Side-chain edits in a minibinder against a Bacteroidota DinB family protein

The chemical problem at this site is to match a mixed surface, in which aromatic rings and prolines lie close to charged side chains and exposed backbone. The target is a DinB family protein from Bacteroidota, possibly a single domain of it, and the binder is a helical protein of 68 residues. All structures and effects on binding described here are computed estimates, not measurements.

Target sequence: MKNKRPAANDYAPFYEPYVSKIESDDILSTLENTLEENLAFLKAIPAEKWDFSYADGKWTIKEILVHLLDAERIFASRAIRIARHDRTPLPGFDQDAYAPYMEANSRSIDSILEEYEAVRKSTITLYRNFNDKMWFRHGLASGTSVTTLALAYIIAGHEAHHFKVMRERYL

Starting binder sequence: MSERERRVRREMEALAERYLPIARRAGPEDLFSVLKDFYRELKAAVRAGGFSEETLRAWFYRFLARLQ

Predicted starting complex, target first:
């Protein structure tokens, strides 16, 4: 969707730090470009760093990536339901509660990279085939109104946040 | 503004003061959870005071501005 940004009322306020990280108003191109850029970045990370955490109790790079994949799937699932006029109030999710059950550190780097590419391509193809009504449709998630467009910005911004963290704290 | 409203506004300010150092010290993985916790408690206070969702959003964005 070119030249369109979500309004502040189109997402829960606690997503503002993610949405505001996306300066572009072409969210489809952003999702496409970040797949290529971020995949290249991840492939360049030394293998030993993937098990690294910058302090006790902090996630490893593997855990960050699996978290991002889980979150993107949940946000994309919300986007599907909202775009299809499903008016069911959608539950929140607690990302910290998921972390002990991901067992991300037992996974190979290659399996995580394969899943990253697959998940993003699924998101891109979903949004690419939305018409204007689907892009701007409102639903309820975590007790607040959210648009399908806002969810795309949240996906991109949440990823941008964690990649900034990896660059600054892990590498 | 009523006495109840004044009391609840003081509670909302105290909540922001309590969360501000927590959010500033939060690591990257923790900040989102801290913001969600603040939003949940702020929402409860806003409702207790009979304030609108517009007020809830205004107070949350004010907190974000103080955090930066």
């Amino acid at each position: 969707m070119k030249n369109k940004r979500p309004a502040a009322n189109d997402y829960a306020p606690f997503y503002e730090p993610y949405v505001s990280k996306i300066e572009s108003d072409d969210i489809l191109s952003t999702l496409e470009n970040t797949l290529e850029e971020n995949l290249a970045f991840l492939k360049a990370i030394p293998a030993e760093k993937w098990d690294f955490s910058y302090a006790d109790g902090k996630w490893t790079i593997k855990e960050i990536l699996v978290h991002l994949l889980d979150a993107e799937r949940i946000f994309a699932s919300r986007a599907i339901r909202i775009a299809r006029h499903d008016r069911t109030p959608l539950p929140g999710f607690d990302q910290d509660a998921y972390a002990p059950y991901m067992e991300a550190n037992s996974r190979s780097i290659d399996s995580i990279l394969e899943e990253y590419e697959a998940v993003r391509k699924s998101t891109i193809t979903l949004y690419r085939n939305f018409n204007d009504k689907m892009w701007f449709r409102h639903g309820l998630a975590s007790g607040t109104s959210v648009t399908t467009l806002a969810l795309a910005y949240i996906i991109a911004g949440h990823e941008a946040h964690h990649f900034k963290v990896m660059r600054e704290r892990y590498l | 503004m009523s006495e109840r409203e004044r009391r609840v506004r003081r509670e909302m300010e105290a909540l922001a003061e309590r969360y501000l150092p927590i959010a500033r010290r939060a690591g990257p993985e923790d900040l989102f959870s801290v913001l969600k916790d603040f939003y949940r408690e702020l929402k409860a206070a806003v409702r207790a005071g009979g304030f609108s969702e517009e007020t809830l959003r205004a107070w949350f964005y004010r907190f974000l501005a103080r955090l930066q």

The binder meets the target through its second helix (positions 28 to 43 among those discussed) and its third (53 to 64). Each step modifies the reference, meaning the best design so far, and is compared with it. Edited residues always belong to the binder, and the partners they contact belong to the target.

Step 1 is S33→G + K36→E + Y39→H. S33 hydrogen-bonds to D96, K36 touches F14 and bonds to the F93 backbone, and Y39 rests on P13 and F14. It would seem that the set lowers predicted affinity. E36 and H39 keep the nonpolar contacts, but both hydrogen bonds disappear, which may contribute.

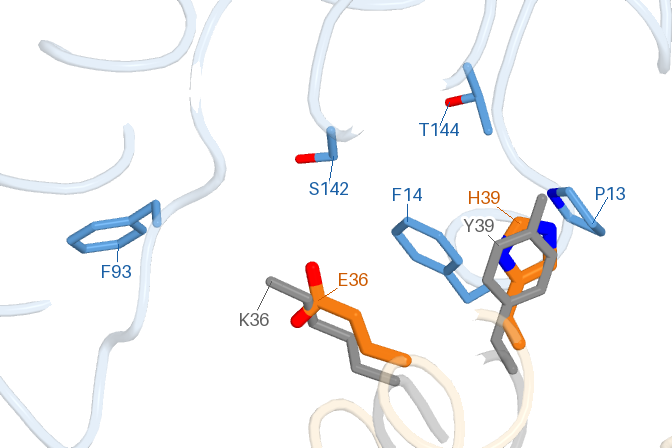
Y39→H and K36→E near target P13, F14 and F93, with old side chains gray, new ones orange and target residues blue. The close-ups each come from a single predicted structure, whose polar contacts are dashed; a bond that most other predictions lack is treated as absent in the text.

Step 2 is L35→Y, at a leucine that only grazes F14 and P17. Modelled binding is essentially unaffected, and the edit is not kept. Tyrosine settles against P17, so there appears to be room for a ring but little reward for it.

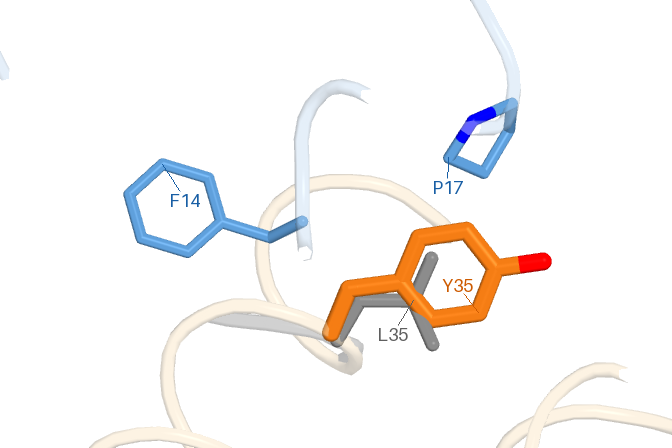
L35→Y beside target F14 and P17.

Step 3 is L35→I + R57→Y + Y61→E. Besides the marginal L35, it replaces R57, which bonds to the backbone of A8 and Y11 and touches N9 and P13, and Y61, which contacts P13 and hydrogen-bonds to E16. Evaluation predicts great harm to binding. No reliable placement emerges. Losing the arginine's bonds and putting an acid near E16 are both plausible causes.

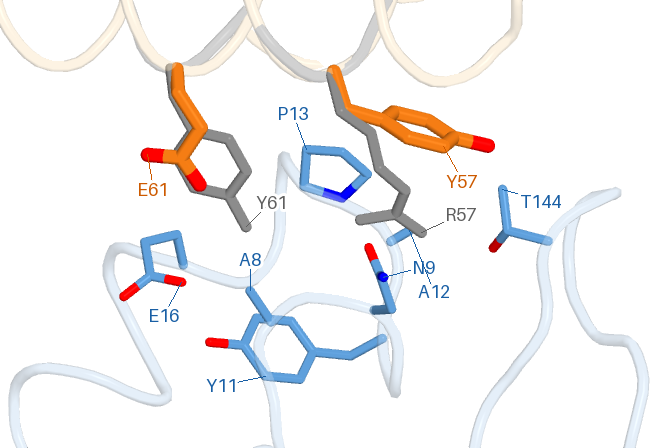
R57→Y and Y61→E, overlaid on the earlier design's pose, near target A8, Y11, P13 and E16.

Step 4 is K36→Q, replacing the lysine that touches F14 and the F93 backbone. The predicted result is no real change from the reference, which stays. Glutamine keeps the F14 contact without the backbone bond, suggesting that this bond is worth little.

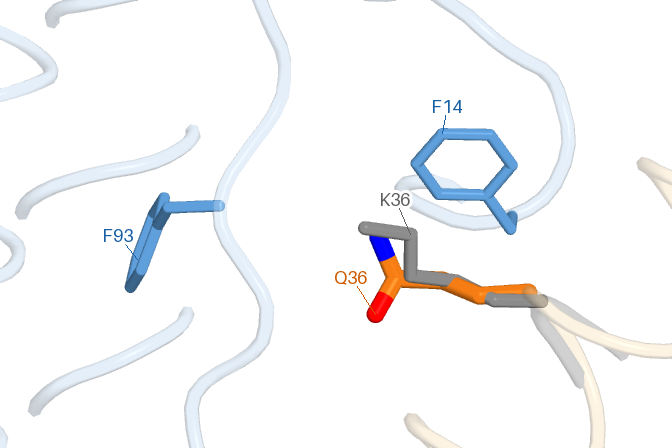
K36→Q with target F14 and F93.

Step 5 is G27→S + F32→H + L35→Q. G27, in a loop, brushes Y54 and K58, F32 nestles among F14, Y15 and Y18, and L35 skirts F14 and P17. These edits appear to leave computed affinity far lower. The binder's position becomes uncertain, perhaps because more polar side chains suit the aromatic patch poorly.

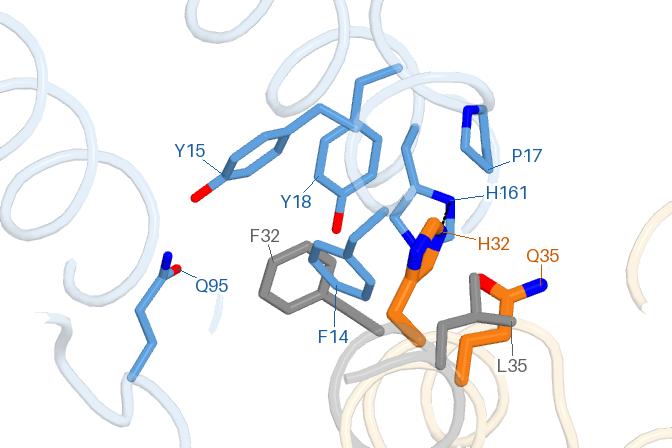
F32→H and L35→Q near target F14, Y15, P17 and Y18.

Step 6 is E29→L + F32→L + L35→A. E29 hydrogen-bonds to Y54 and the W59 backbone and lies along K58, while F32 and L35 face the F14 region. Here predicted binding suffers. L29 exchanges its hydrogen bonds for contact with W59, I64 and V165, L32 no longer reaches Y15, and A35 hardly meets F14. Binder Y61 also loses its bond to E16. The new nonpolar contacts presumably fail to offset these losses.

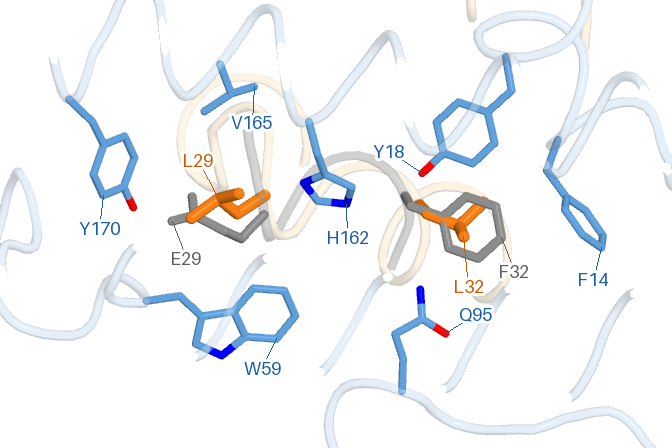
E29→L and F32→L with target F14, Y18, W59 and V165.

Step 7 is Y39→F + R57→E + F60→Y. All three original residues touch P13, the two rings also touch F14, and R57 makes its backbone bonds. On evaluation, the combination is expected to hurt binding severely. It yields no dependable complex. Glutamate cannot donate hydrogen bonds as arginine does, making it a suspect, though the ring edits may share the cost.

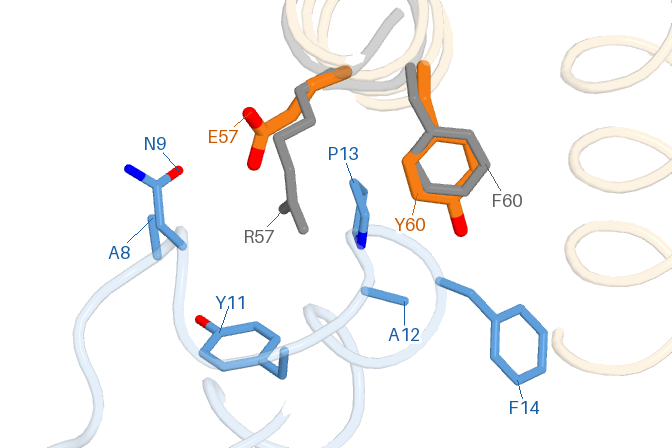
R57→E and F60→Y near target A8, Y11, P13 and F14.

Step 8 is L35→G + Y39→I + L64→A. Together the old side chains cover P13, F14, E16 and P17. The prediction is a steep regression from the reference. The binding arrangement is unresolved, but all three replacements are smaller and probably strip away nonpolar surface. Glycine may also loosen the helix.

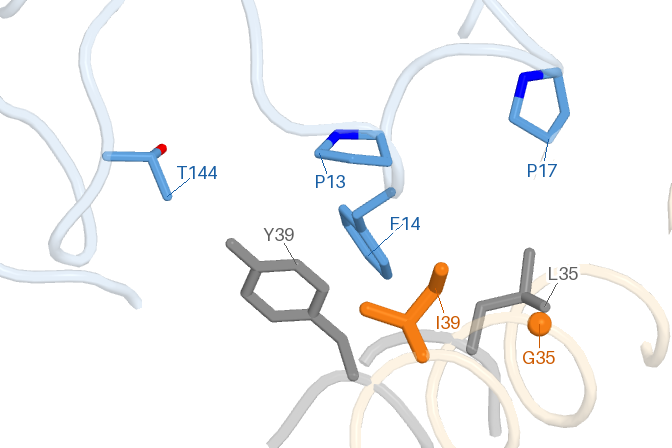
Y39→I and L35→G near target P13, F14 and P17.

Step 9 is P28→E + E29→D + S33→G. P28 leans on Y54 and V165, E29 engages Y54, K58 and W59, and S33 bonds to D96. It would seem that these edits raise predicted affinity, and the variant becomes the reference. E28 forms salt bridges with K21 and K164, hydrogen-bonds to H161 and touches V165. D29 retains the Y54 bond and pairs with K58, G33 has no lasting partner, and binder L35 now rests on P17. Matching acids to a lysine-rich patch is the likely gain, although no edit is isolated.

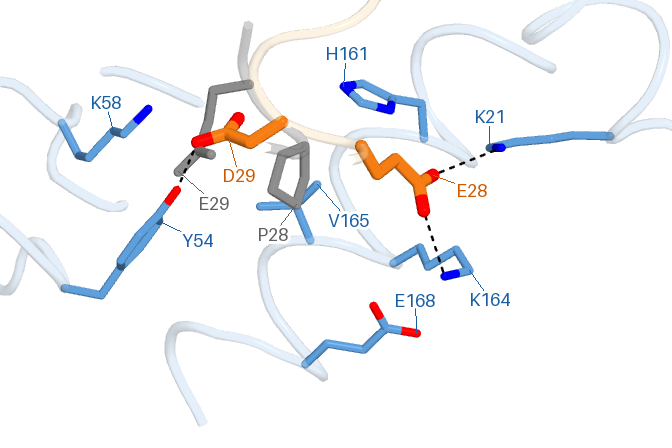
P28→E and E29→D, with the old binder overlaid on the new pose, near target K21, Y54, K58, H161 and K164.

Step 10 is D29→M + F32→W + K43→Y. D29 holds Y54 and K58, F32 sits in the aromatic patch, and K43 bonds to the G143 backbone. Modelled binding suffers greatly. M29 moves to W59, I64, H162 and V165, W32 leaves F14 and reaches F93 and Q95, and Y43 finds no stable partner. The added bulk apparently cannot replace the specific contacts given up.

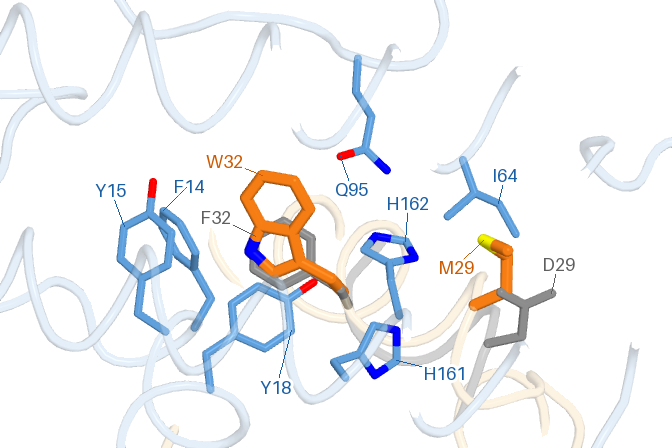
F32→W and D29→M among target F14, Y15, Y18, I64 and H162.

Step 11 is D29→E + G33→S + R57→F. D29 pairs with K58, G33 has no partner, and R57 grips the A8 and Y11 backbone. When evaluated, the set does large harm to predicted binding. E29 keeps Y54 but pairs with R169, and S33 stays unengaged. F57 touches N9, Y11, P13 and T144 without hydrogen bonding. Since the other two edits restore starting residues, suspicion falls mainly on the loss of arginine.

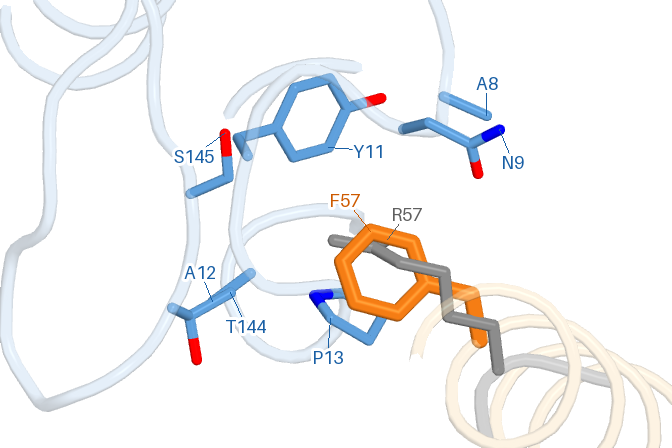
R57→F near target A8, N9, Y11, P13 and T144.

Step 12 is Y61→G, at the tyrosine that lies against P13 and E16 and bonds to the latter. The computed result is a regression from the reference. Glycine makes no persistent contact. This single edit shows that the tyrosine contributes, probably through its ring and hydroxyl, and perhaps by supporting the helix better.

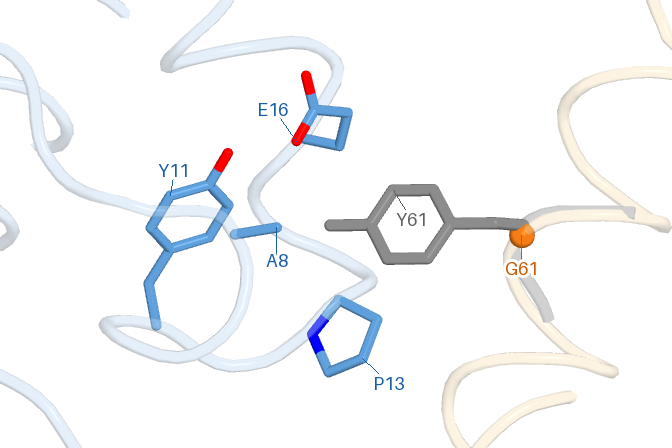
Y61→G with target P13 and E16.

Step 13 is L64→Y, where leucine now touches only E16. The edit appears to leave predicted affinity higher, and it is carried into the reference. Tyrosine spans both E16 and P17. Aromatic rings stack well against proline, which plausibly explains the benefit.

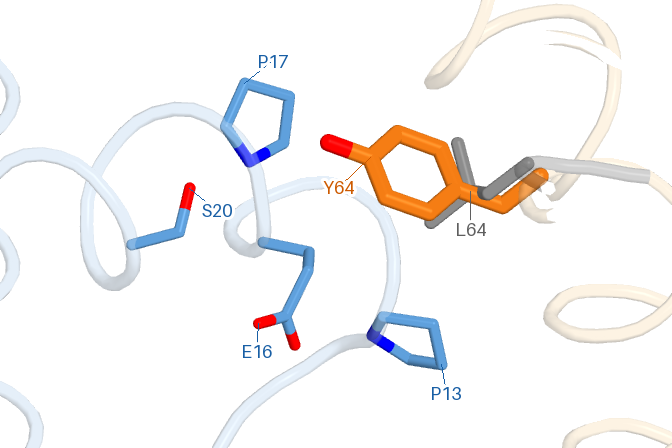
L64→Y beside target E16 and P17.

Step 14 is L35→Y + Y39→F + K43→L. The old residues contact P17, the P13 and F14 pair, and the G143 backbone, respectively. In this case expected binding suffers badly. Both rings keep those contacts and F39 adds T144, but L43 merely skims S142 and G143. Binder E28 also loses H161 and approaches the like-charged E168. Because L35→Y was neutral earlier, the other two edits are likelier causes.

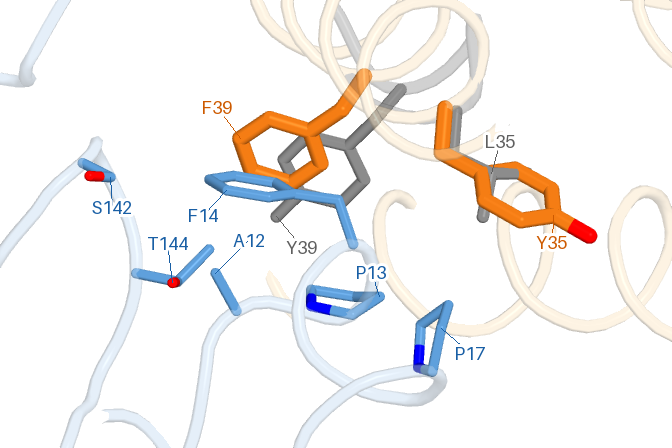
Y39→F and L35→Y near target P13, F14, P17 and T144.

Step 15 is E28→D + K43→L + Y61→P. E28 engages K21, H161, K164 and V165, K43 bonds to G143, and Y61 contacts P13 and E16. Evaluation predicts that binding is hurt heavily. The shorter D28 keeps both salt bridges but misses H161 and V165, while L43 and P61 lack steady partners. The binder's D29 loses its K58 salt bridge and its R57 releases A8. Proline may also distort the third helix.

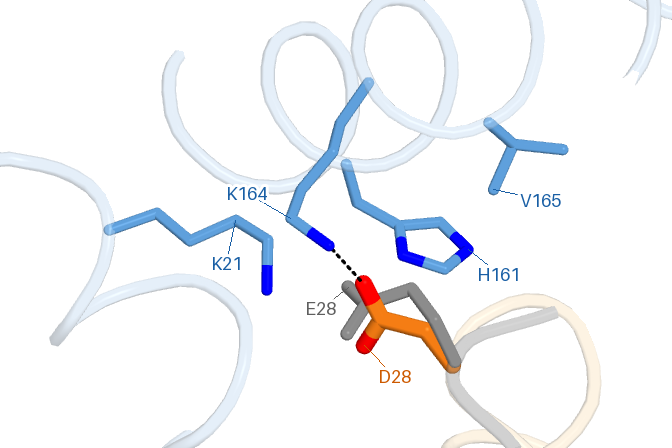
E28→D with target K21, H161, K164 and V165.

Step 16 is K36→Q on the present reference, where lysine still meets F14 and the F93 backbone. The prediction shows no appreciable change, and lysine is retained. Glutamine again preserves only the F14 contact, so the lysine's charge seems dispensable in both backgrounds.

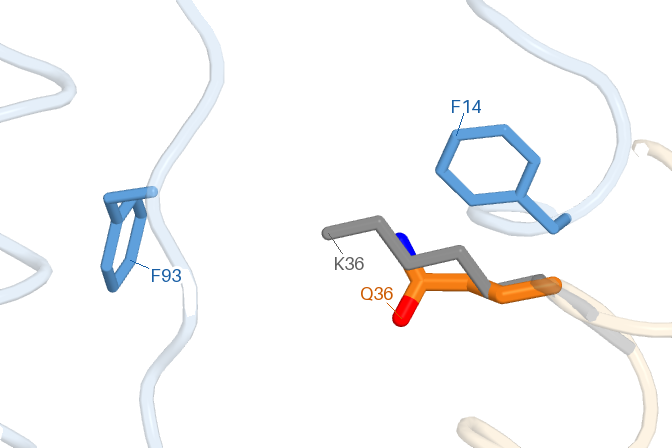
K36→Q beside target F14 and F93.

Step 17 is E28→S + D29→N + R57→Q. The acids pair with K21, K164 and K58, and the arginine bonds to A8 and Y11. It would seem that modelled affinity ends up much lower. S28 bonds to H161 through its backbone, N29 keeps Y54 and V165, and Q57 bonds only to N9. Neutral groups apparently cannot make up for the lost salt bridges and arginine bonds.

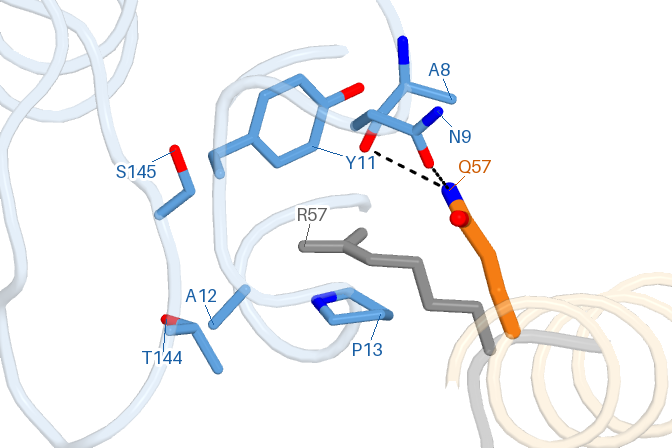
R57→Q near target A8, N9, Y11 and P13.

Step 18 is F32→N + K36→Y + K43→H. F32 touches F14, Y15 and Y18, while the lysines bond to the F93 and G143 backbone. With these edits, predicted binding suffers. N32 hydrogen-bonds to Y18 but leaves the other two rings. Y36 and H43 touch F14 and G143 without backbone bonds, and binder E28 loses H161. Poorer filling of the aromatic patch is one likely factor.

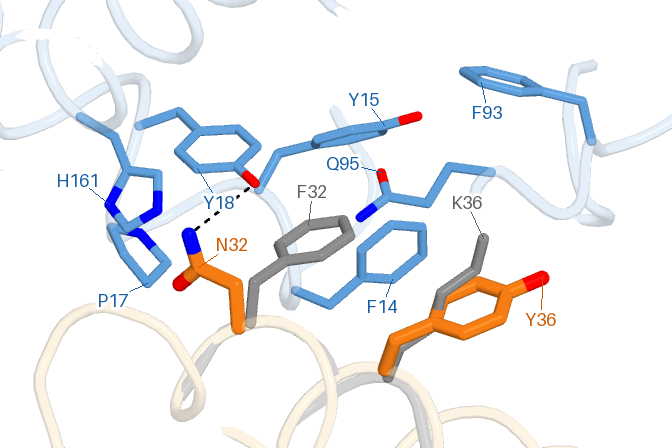
F32→N and K36→Y among target F14, Y15, Y18 and F93.

Step 19 is D29→L + K36→H + Y39→S. D29 holds Y54 and K58, K36 meets F14 and F93, and Y39 covers P13 and F14. The evaluation predicts a large loss of binding. L29 shifts toward K164, V165, E168 and R169, while H36 and S39 touch only F14. Binder D30 switches from K58 to R169, and binder E28 loses H161, suggesting that the start of the second helix slips from its polar anchors.

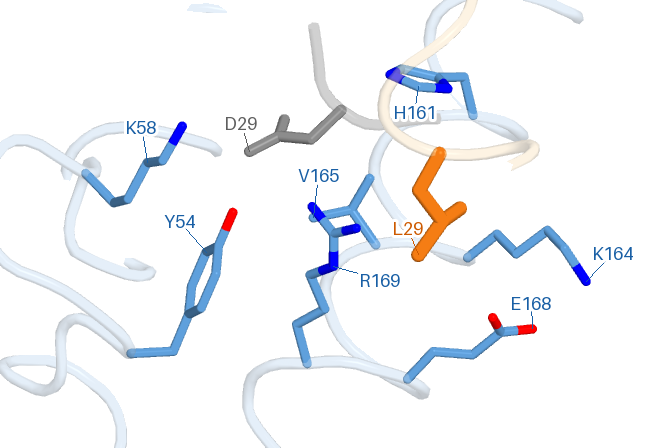
D29→L near target Y54, K58, V165, E168 and R169.

The best design overall is that of step 13, which carries P28→E + E29→D + S33→G + L64→Y. Its interface is modelled with confidence, and it is predicted to bind far better than the starting design.

Final binder sequence: MSERERRVRREMEALAERYLPIARRAGEDDLFGVLKDFYRELKAAVRAGGFSEETLRAWFYRFYARLQ

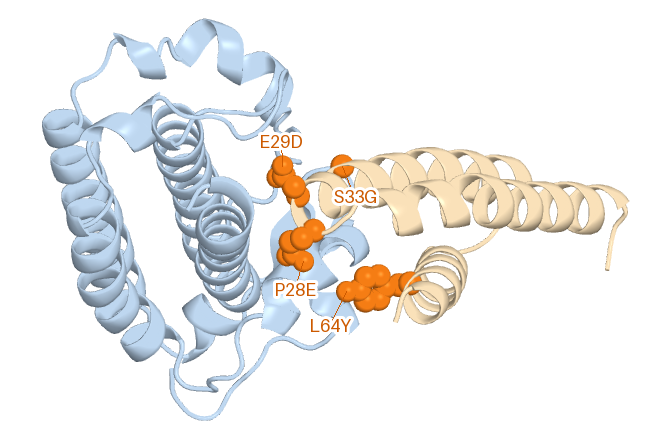
The whole final complex, with the target pale blue, the binder pale orange and side chains that differ from the start shown as orange spheres.

For this target, the predictions favor an aromatic core flanked by polar anchors. Binder F32 fits among target F14, Y15 and Y18, while binder Y39, F60, Y61 and Y64 cover the target stretch from P13 to P17. Single edits directly support tyrosine at 61 and 64. At one flank, the favored residues are glutamate at 28, long enough to reach target H161 as well as K21 and K164, and acids at 29 and 30 facing target K58. Elsewhere, arginine at 57 and lysine at 43 supply hydrogen bonds to exposed target backbone. Positions 35 and 36 tolerate tyrosine and glutamine, respectively, and serine at 33 appears unnecessary.

The predictions disfavor nonpolar or neutral residues at 29, glycine or proline at 61, and every tested replacement of binder F32, Y39, K43 or R57. Most of that evidence comes from combined edits, so the cost of each individual replacement remains an inference.